Researcher: The target is copper resistance protein NlpE from Cytophagales, possibly just one domain of it: MKTRLHLKLLKKSILIVLAAGFMQATSPEPAVYFATTPCDGIPRMWLSIPATADCEMIQWNLALQRDPRNQAPTFYKLSYAYGISKPSTQTLMNDGTRGVKEGQWSLVKDRKNRDLYRLTPTAPDAPISLVKLDDRLLHLLDQEGNLMIGHAGWSYTLNRK

The starting design is a 63-residue minibinder: ELEELKKELFKLVDIAKKSDDEIVVQEAHQAINAVLKAIQPDDPDEYMISEVRKGIAILKELL

Here is the predicted structure of the unmutated complex.
């Protein structure tokens, strides 16, 4: 009779271990945001896109890292591609021209009390500010802090993957 | 009121921008542009608010 009780206790112990292991499987991956934006003068300056380059649109991939211990912002990696779009798509002809910008990012409040994600590249490049619209949407601000308004079928909003 | 429309549209845009349908993605871009035009000024007019309502209605139908 003791043998059956021992097997029941062992099965409960196995389930507890599996549940604890399942709770430990959190992802340390960065938060990734993506966008397809117009290729206007301000983004061209931020991304060092030559004024003479053929550019209608920019694909953005912004990876934001945090310190896993305290969740403080650390580094960003902004991967981008620009060029001429295939008509009526979010796709670049010939995969466009690619680049990367890296630096540190921070959470700040602006004078309008908005939640900003500020990307700080290595000098002398200008910082890039995005406003948090909600938990899954960031939006680009111009150098005066105004919302950038899209055109030509694109927007300046970054969506979380 | 605009605040409630804004919150609803942001949820729809989050879904729509991930769609494999280029028409849905394009409508999401237009809808987010409309709401951002409406929230940037201190006092949006009825035309701006109506464009946000259109964006929501279109996305609800496509999704």
């Amino acid at each position: 009779m003791k043998t059956r009780l021992h097997l029941k206790l062992l099965k409960k112990s196995i389930l507890i271990v599996l549940a604890a292991g399942f709770m430990q499987a959190t992802s340390p991956e960065p938060a990734v945001y993506f966008a397809t934006t117009p290729c206007d003068g301000i983004p061209r300056m931020w991304l060092s896109i030559p004024a003479t380059a053929d550019c209608e649109m920019i694909q953005w991939n912004l990876a934001l890292q945090r310190d896993p211990r305290n969740q403080a912002p650390t580094f960003y990696k902004l991967s981008y591609a620009y060029g001429i779009s295939k008509p009526s798509t979010q796709t670049l002809m010939n995969d466009g021209t690619r680049g990367v910008k890296e630096g540190q990012w921070s959470l700040v409040k602006d004078r309008k009390n908005r939640d900003l994600y500020r990307l700080t590249p290595t000098a002398p490049d200008a910082p890039i500010s995005l406003v948090k619209l909600d938990d899954r949407l960031l939006h680009l601000l111009d150098q005066e802090g105004n919302l950038m308004i899209g055109h030509a079928g694109w927007s300046y909003t970054l969506n979380r993957k | 009121e605009l605040e409630e429309l804004k919150k609803e549209l942001f949820k729809l845009v989050d879904i729509a921008k991930k769609s494999d349908d280029e028409i849905v993605v394009q409508e999401a871009h237009q809808a987010i542009n409309a709401v951002l035009k409406a929230i940037q000024p201190d006092d949006p007019d009825e035309y701006m608010i109506s464009e946000v309502r259109k964006g929501i209605a279109i996305l609800k139908e496509l999704l």

How does it sit?

Modeller: Two helices lie across the target's strands and loops. On the first, binder F10 meets target L133, D134 and L137, and binder D14 pairs with target R136. The second runs from the target's T89–Q90 loop, past G150–S155, to L147. All structures and binding effects here are computed predictions, not measurements.

Researcher: Would K18M with N33S strengthen the binder's grip?

Modeller: No, the predicted grip is far weaker, with no reliable pose. Binder K18 loses its hold on the target's R160 backbone, and serine may be too short to replace N33's hydrogen bonds to the backbone of target G150 and W154. Either swap could be responsible.

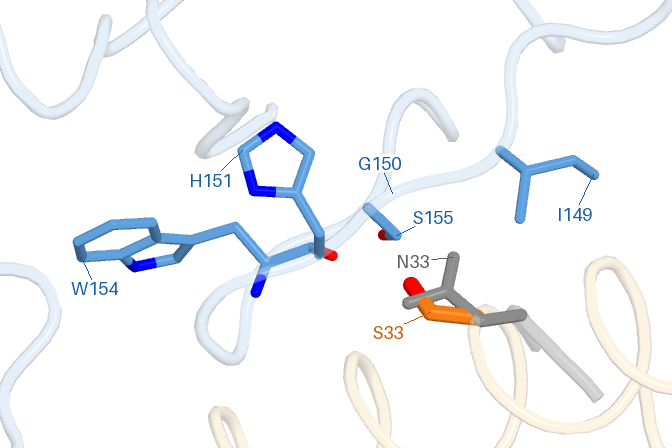
N33S overlaid on the earlier pose near target G150, W154 and S155, with the old side chain gray, the new one orange and target residues blue. These views use one predicted model apiece and draw its polar contacts as dashes; the discussion ignores those that don't recur across predictions.

Researcher: Quick check on V25A with I32M: gain, loss or wash?

Modeller: A large predicted loss, with no convincing complex. In the template, our best design so far, V25 rests on target Q90 and I32 on target T157. Both branched side chains go at once, so their effects can't be separated.

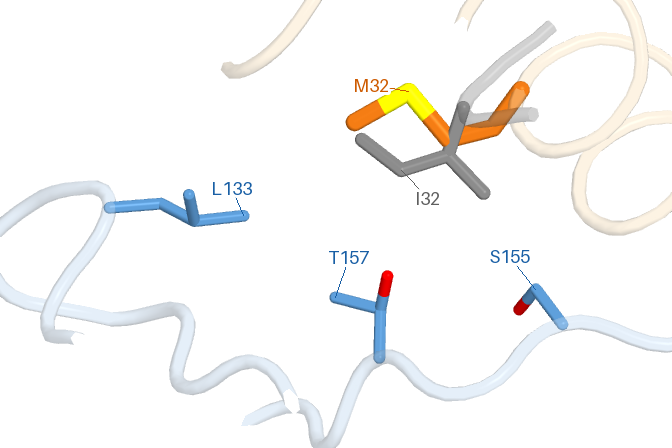
I32M overlaid on the earlier pose near target L133, S155 and T157.

Researcher: Were the binder to carry E22L, how would it fare?

Modeller: Likely on par with the template. Glutamate hydrogen-bonds to the target's Q90 backbone, whereas leucine simply lies along S88, T89 and Q90. The added packing may offset the lost bond. We keep E22 for now.

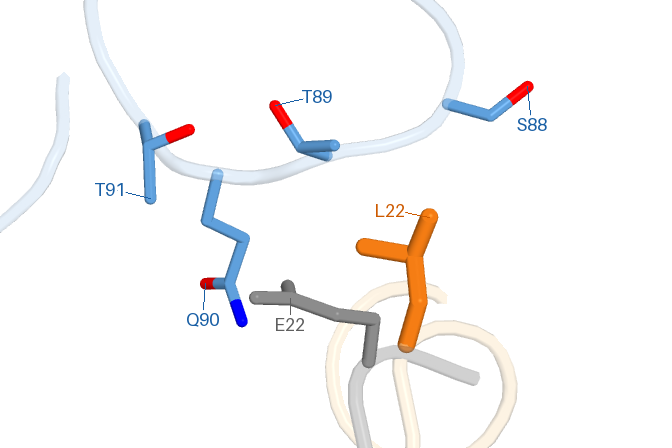
E22L beside target S88, T89 and Q90.

Researcher: Would V25S tighten binding?

Modeller: No, predicted binding falls sharply and the candidate finds no dependable pose. Valine offers target Q90 a nonpolar surface, and a small, polar serine probably can't supply that cover.

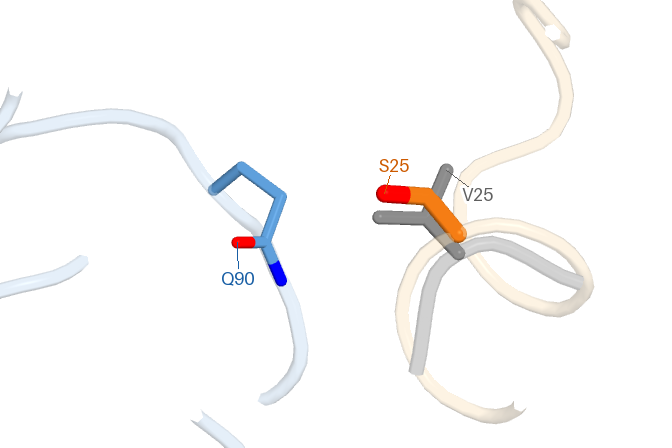
V25S overlaid on the earlier pose beside target Q90.

Researcher: Gain, loss or wash for Q40K?

Modeller: A heavy predicted loss, with placement uncertain. Binder Q40 lies against target L147 and hydrogen-bonds to its backbone. An amide can both donate and accept hydrogen bonds; lysine only donates and adds a charge, which may suit this spot poorly.

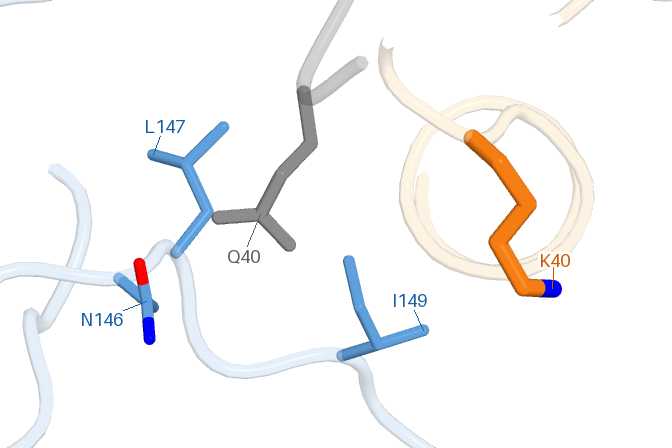
Q40K overlaid on the earlier pose near target N146, L147 and I149.

Researcher: How would F10Y compare with the template?

Modeller: Likely far worse, with no trustworthy pose. Binder F10 sits against target L133, D134 and L137. Tyrosine adds only a hydroxyl, so I infer that this largely greasy patch lacks room or a good partner for it.

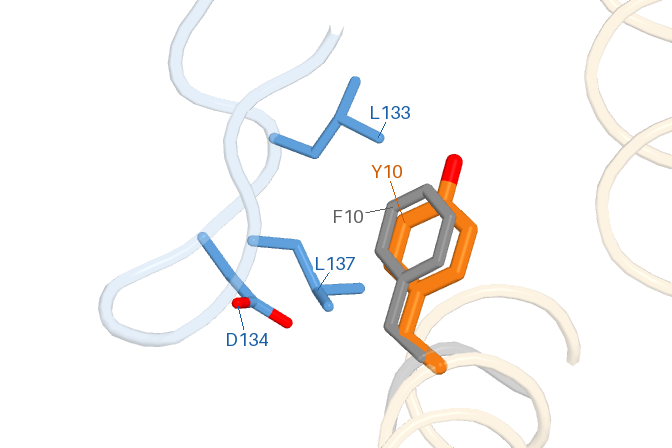
F10Y beside target L133, D134 and L137.

Researcher: Would K18D together with E22L improve the hold?

Modeller: No, predicted binding stays roughly where it is. Aspartate removes a positive charge near target R136 and hydrogen-bonds to N159, while leucine again lines the S88–Q90 loop. But K18's contacts go, and binder V13 and K17 lose their bonds to target N159, so it looks like an even trade.

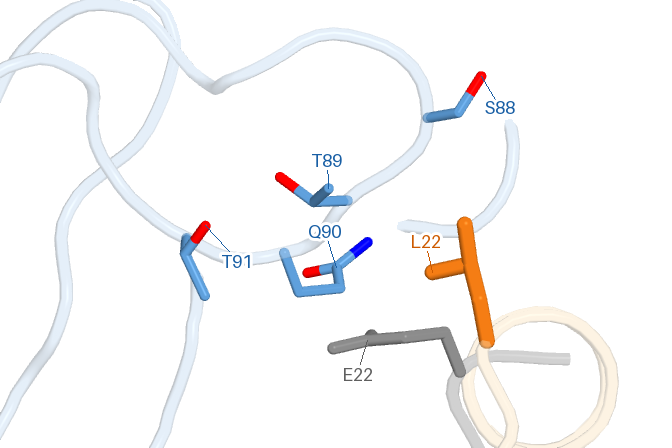
E22L, from the paired swap, beside target S88, T89 and Q90.

Researcher: And K17G with E22N: gain, loss or wash?

Modeller: A predicted gain, and this becomes the template. Binder N22 hydrogen-bonds to the target's S88 backbone instead of Q90's and still touches T89. Glycine gives up K17's bonds to target T157 and N159, while binder V13 now meets target L137. Shorter side chains may let the helices settle differently, but neither swap can take the credit alone.

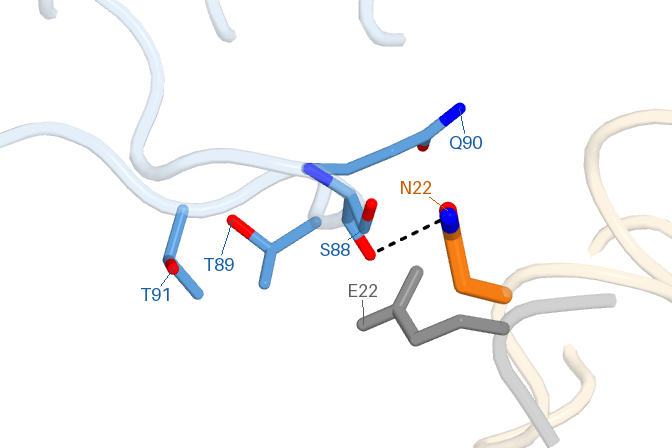
E22N beside target S88, T89 and Q90.

Researcher: Were that template to carry H29N, how would it do?

Modeller: Likely far worse. Yet asparagine keeps histidine's contacts with target G153, W154 and S155, and adds a hydrogen bond to S155. Binder N33 and L36 slip off target I149, but the contacts don't really explain so large a drop.

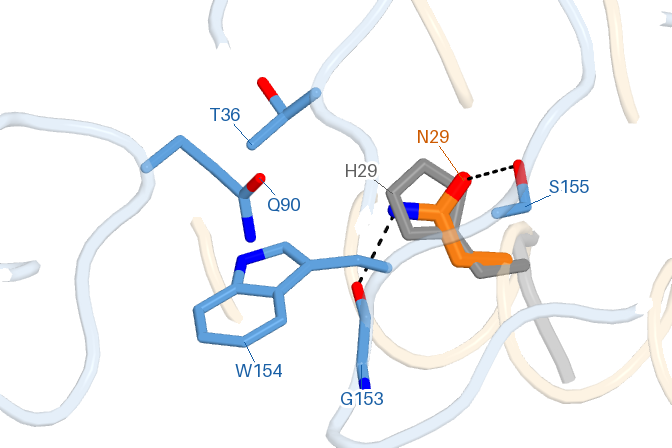
H29N among target Q90, G153, W154 and S155.

Researcher: Would V25L strengthen the grip?

Modeller: No, the modelled grip hardly changes. In this template valine only grazes target Q90, and leucine reaches it more fully. Given the serine result, nonpolar character may matter more than extra size. V25 stays.

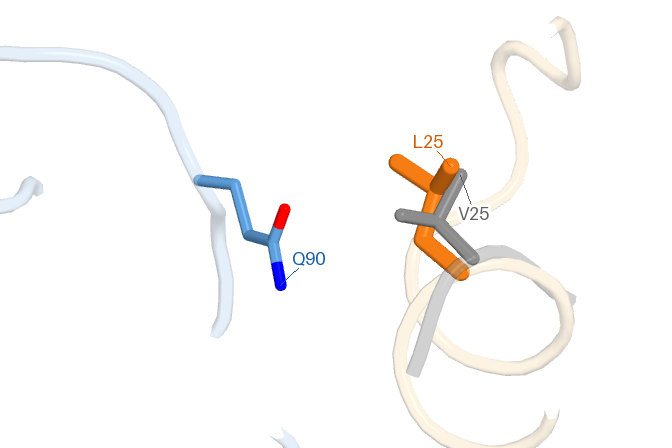
V25L beside target Q90.

Researcher: What's the verdict on D14R with L36R?

Modeller: A large predicted loss, without a credible pose. The first swap replaces a salt bridge to target R136 with a like charge. The second puts a charge where leucine nestles among target L133, H139, L147 and I149. Either could plausibly do the damage.

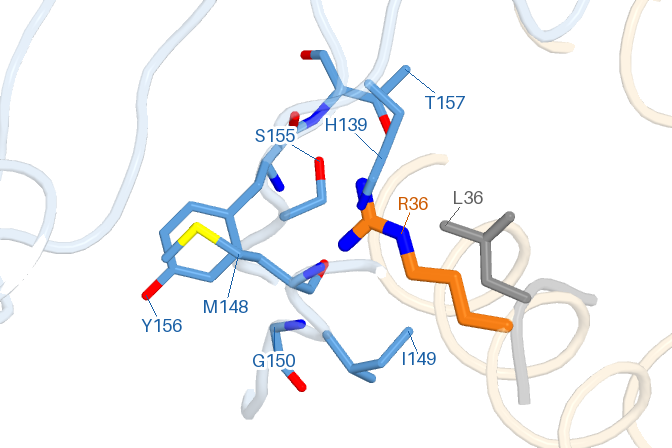
L36R overlaid on the earlier pose near target H139, I149 and T157.

Researcher: How would the binder fare with H29I?

Modeller: Likely far worse, with no settled placement. Isoleucine can't reproduce histidine's hydrogen bond to the target's G153 backbone. Since polar asparagine also fares badly, the ring's shape probably counts along with its bonding.

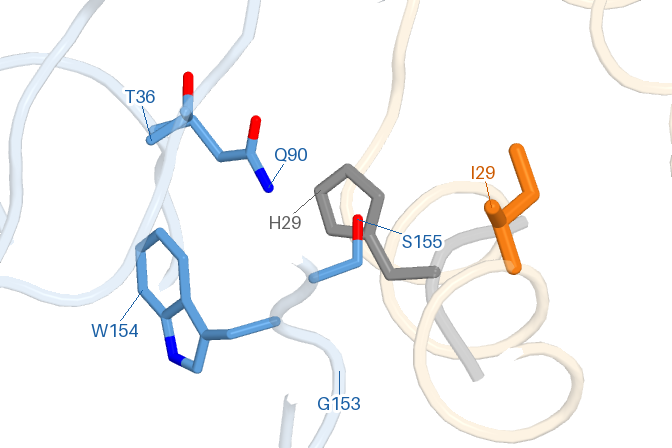
H29I overlaid on the earlier pose near target G153, W154 and S155.

Researcher: Would L36M make binding stronger?

Modeller: Yes, predicted binding strengthens, and this is the new template. Methionine keeps leucine's contacts with target L133, H139 and L147, though not I149. Binder H29 trades its bond to target G153 for bonds to Q90 and the S155 backbone. A flexible, unbranched side chain may let the whole helix seat better.

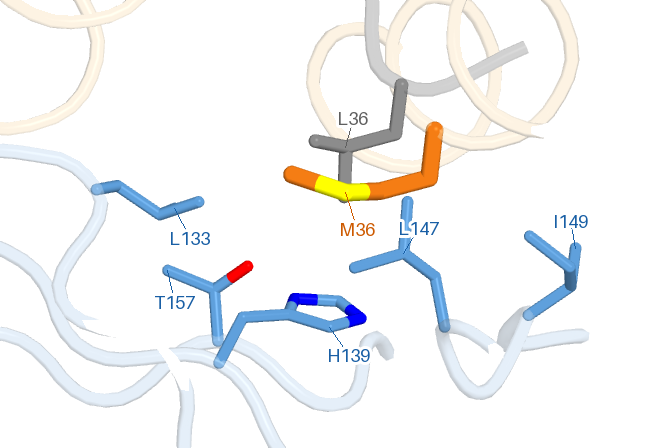
L36M among target L133, H139, L147 and I149.

Researcher: Is K18N a gain, a loss or a wash?

Modeller: A predicted wash. Asparagine still touches target F34, removes the like charge near R136 and hydrogen-bonds to the R160 backbone. That repulsion apparently costs little, and K18 stays.

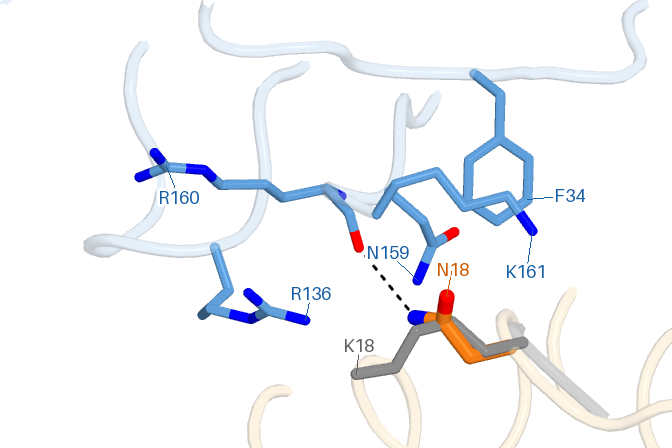
K18N near target F34, R136 and R160.

Researcher: With N33V and Q40V, how would it compare?

Modeller: Likely far worse, and no pose is well supported. Valine side chains can't hydrogen-bond, so this removes the amides that hold the target backbone at G150, W154 and L147. That is a plausible cause, though each swap's share is unknown.

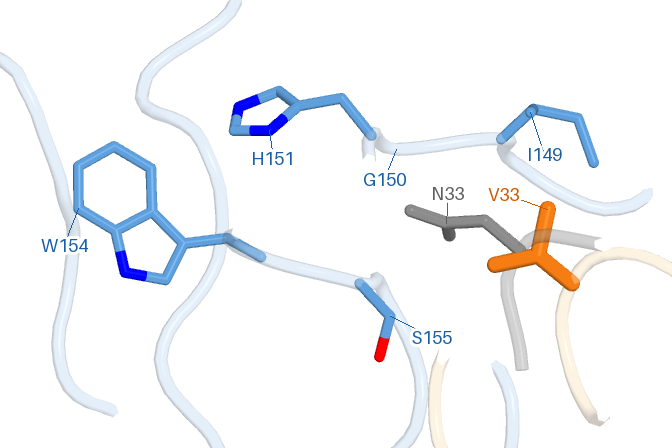
N33V near target G150, W154 and S155.

Researcher: Would D14H plus N22D firm up the grip?

Modeller: No, it is predicted to stay about level. Histidine gives up the salt bridge but still lies against target R136 and hydrogen-bonds to N159. Aspartate keeps T89 while losing the bonds to S88 and Q90. The salt bridge seems replaceable in this pairing, but the template stands.

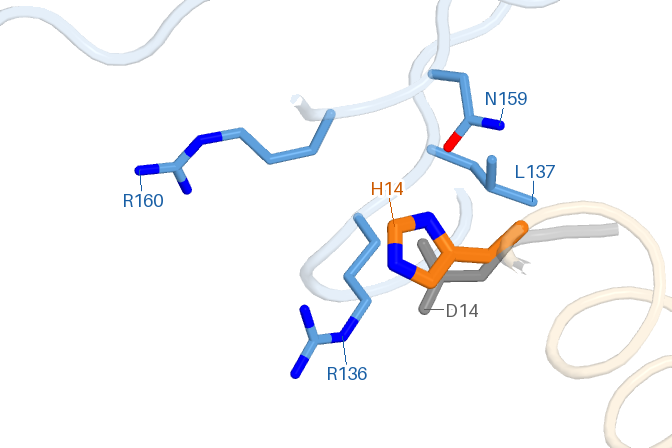
D14H near target R136 and N159.

Researcher: Gain, loss or wash for F10Q with M36Q?

Modeller: A steep predicted loss, with no reliable complex. Binder F10 and M36 flank target L133 and also cover L137 and L147 respectively. Making both polar probably strips the interface of much of its hydrophobic packing.

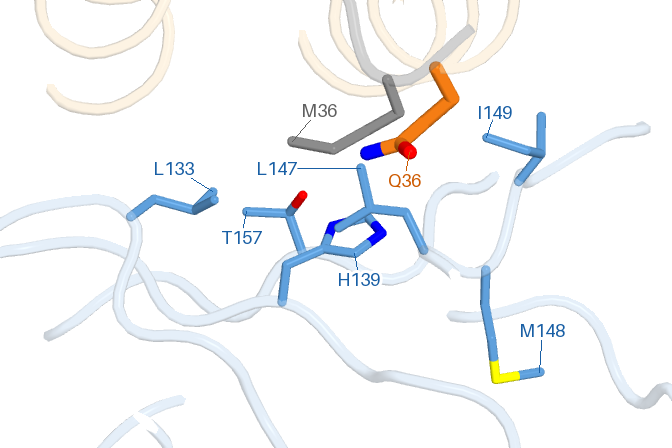
M36Q overlaid on the earlier pose near target L133, H139 and L147.

Researcher: Were it to carry I32S and M36W, how would it fare?

Modeller: Likely far worse. Tryptophan hydrogen-bonds to target H139 and T157 but leaves L147, and serine scarcely reaches T157, where isoleucine sits snugly. The new bonds may not repay the lost packing, though neither swap is isolated.

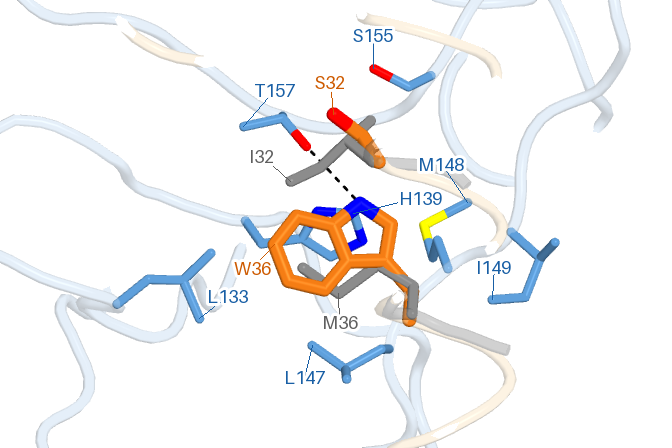
M36W and I32S near target L133, H139, L147 and T157.

Researcher: Would F10V with Q40S strengthen binding?

Modeller: No, predicted binding weakens. Valine touches target D134 instead of L133 and L137, and serine loses the bond to the L147 backbone. Binder D14's salt bridge to target R136 also goes. Both replacements may simply be too short.

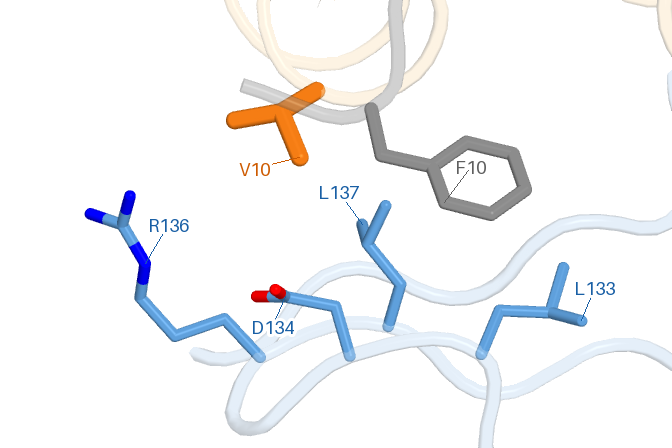
F10V near target L133, D134 and L137.

Researcher: Which design comes out best overall?

Modeller: The one carrying K17G, E22N and L36M. It has a confidently modelled interface and is predicted to bind far better than the start: ELEELKKELFKLVDIAGKSDDNIVVQEAHQAINAVMKAIQPDDPDEYMISEVRKGIAILKELL

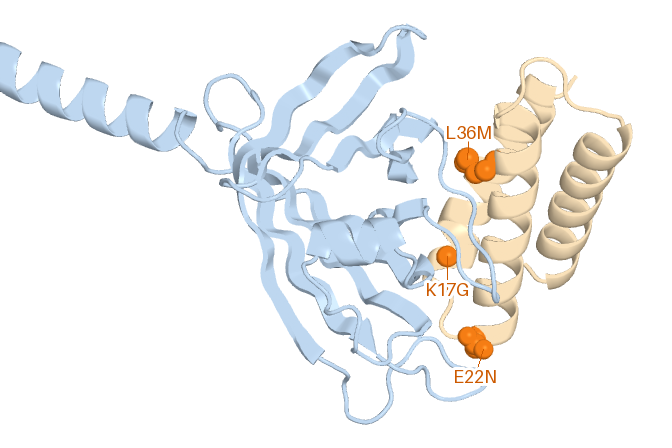
The whole final complex, with the target pale blue, the binder pale orange and side chains that differ from the start as orange spheres.

Researcher: So what does this target want from a binder?

Modeller: The predictions favor hydrophobic cover around target L133, L137 and L147, from phenylalanine at binder position 10 and methionine at 36. They favor valine or leucine at 25 against target Q90, and the best design keeps isoleucine at 32 against T157.

For the target's loops, they favor histidine at binder 29 by G153–S155, and amides at 33 and 40 that bond to exposed backbone, though 33 is only tested in pairs. Asparagine at 22 is favored together with glycine at 17. Positions 14, 18 and 22 tolerate some variety.

The single swaps to avoid are F10Y, V25S, H29N, H29I and Q40K. Paired swaps also caution against a polar, charged or very bulky residue at 36. Extra hydrogen bonds alone don't ensure stronger predicted binding when the surrounding fit changes.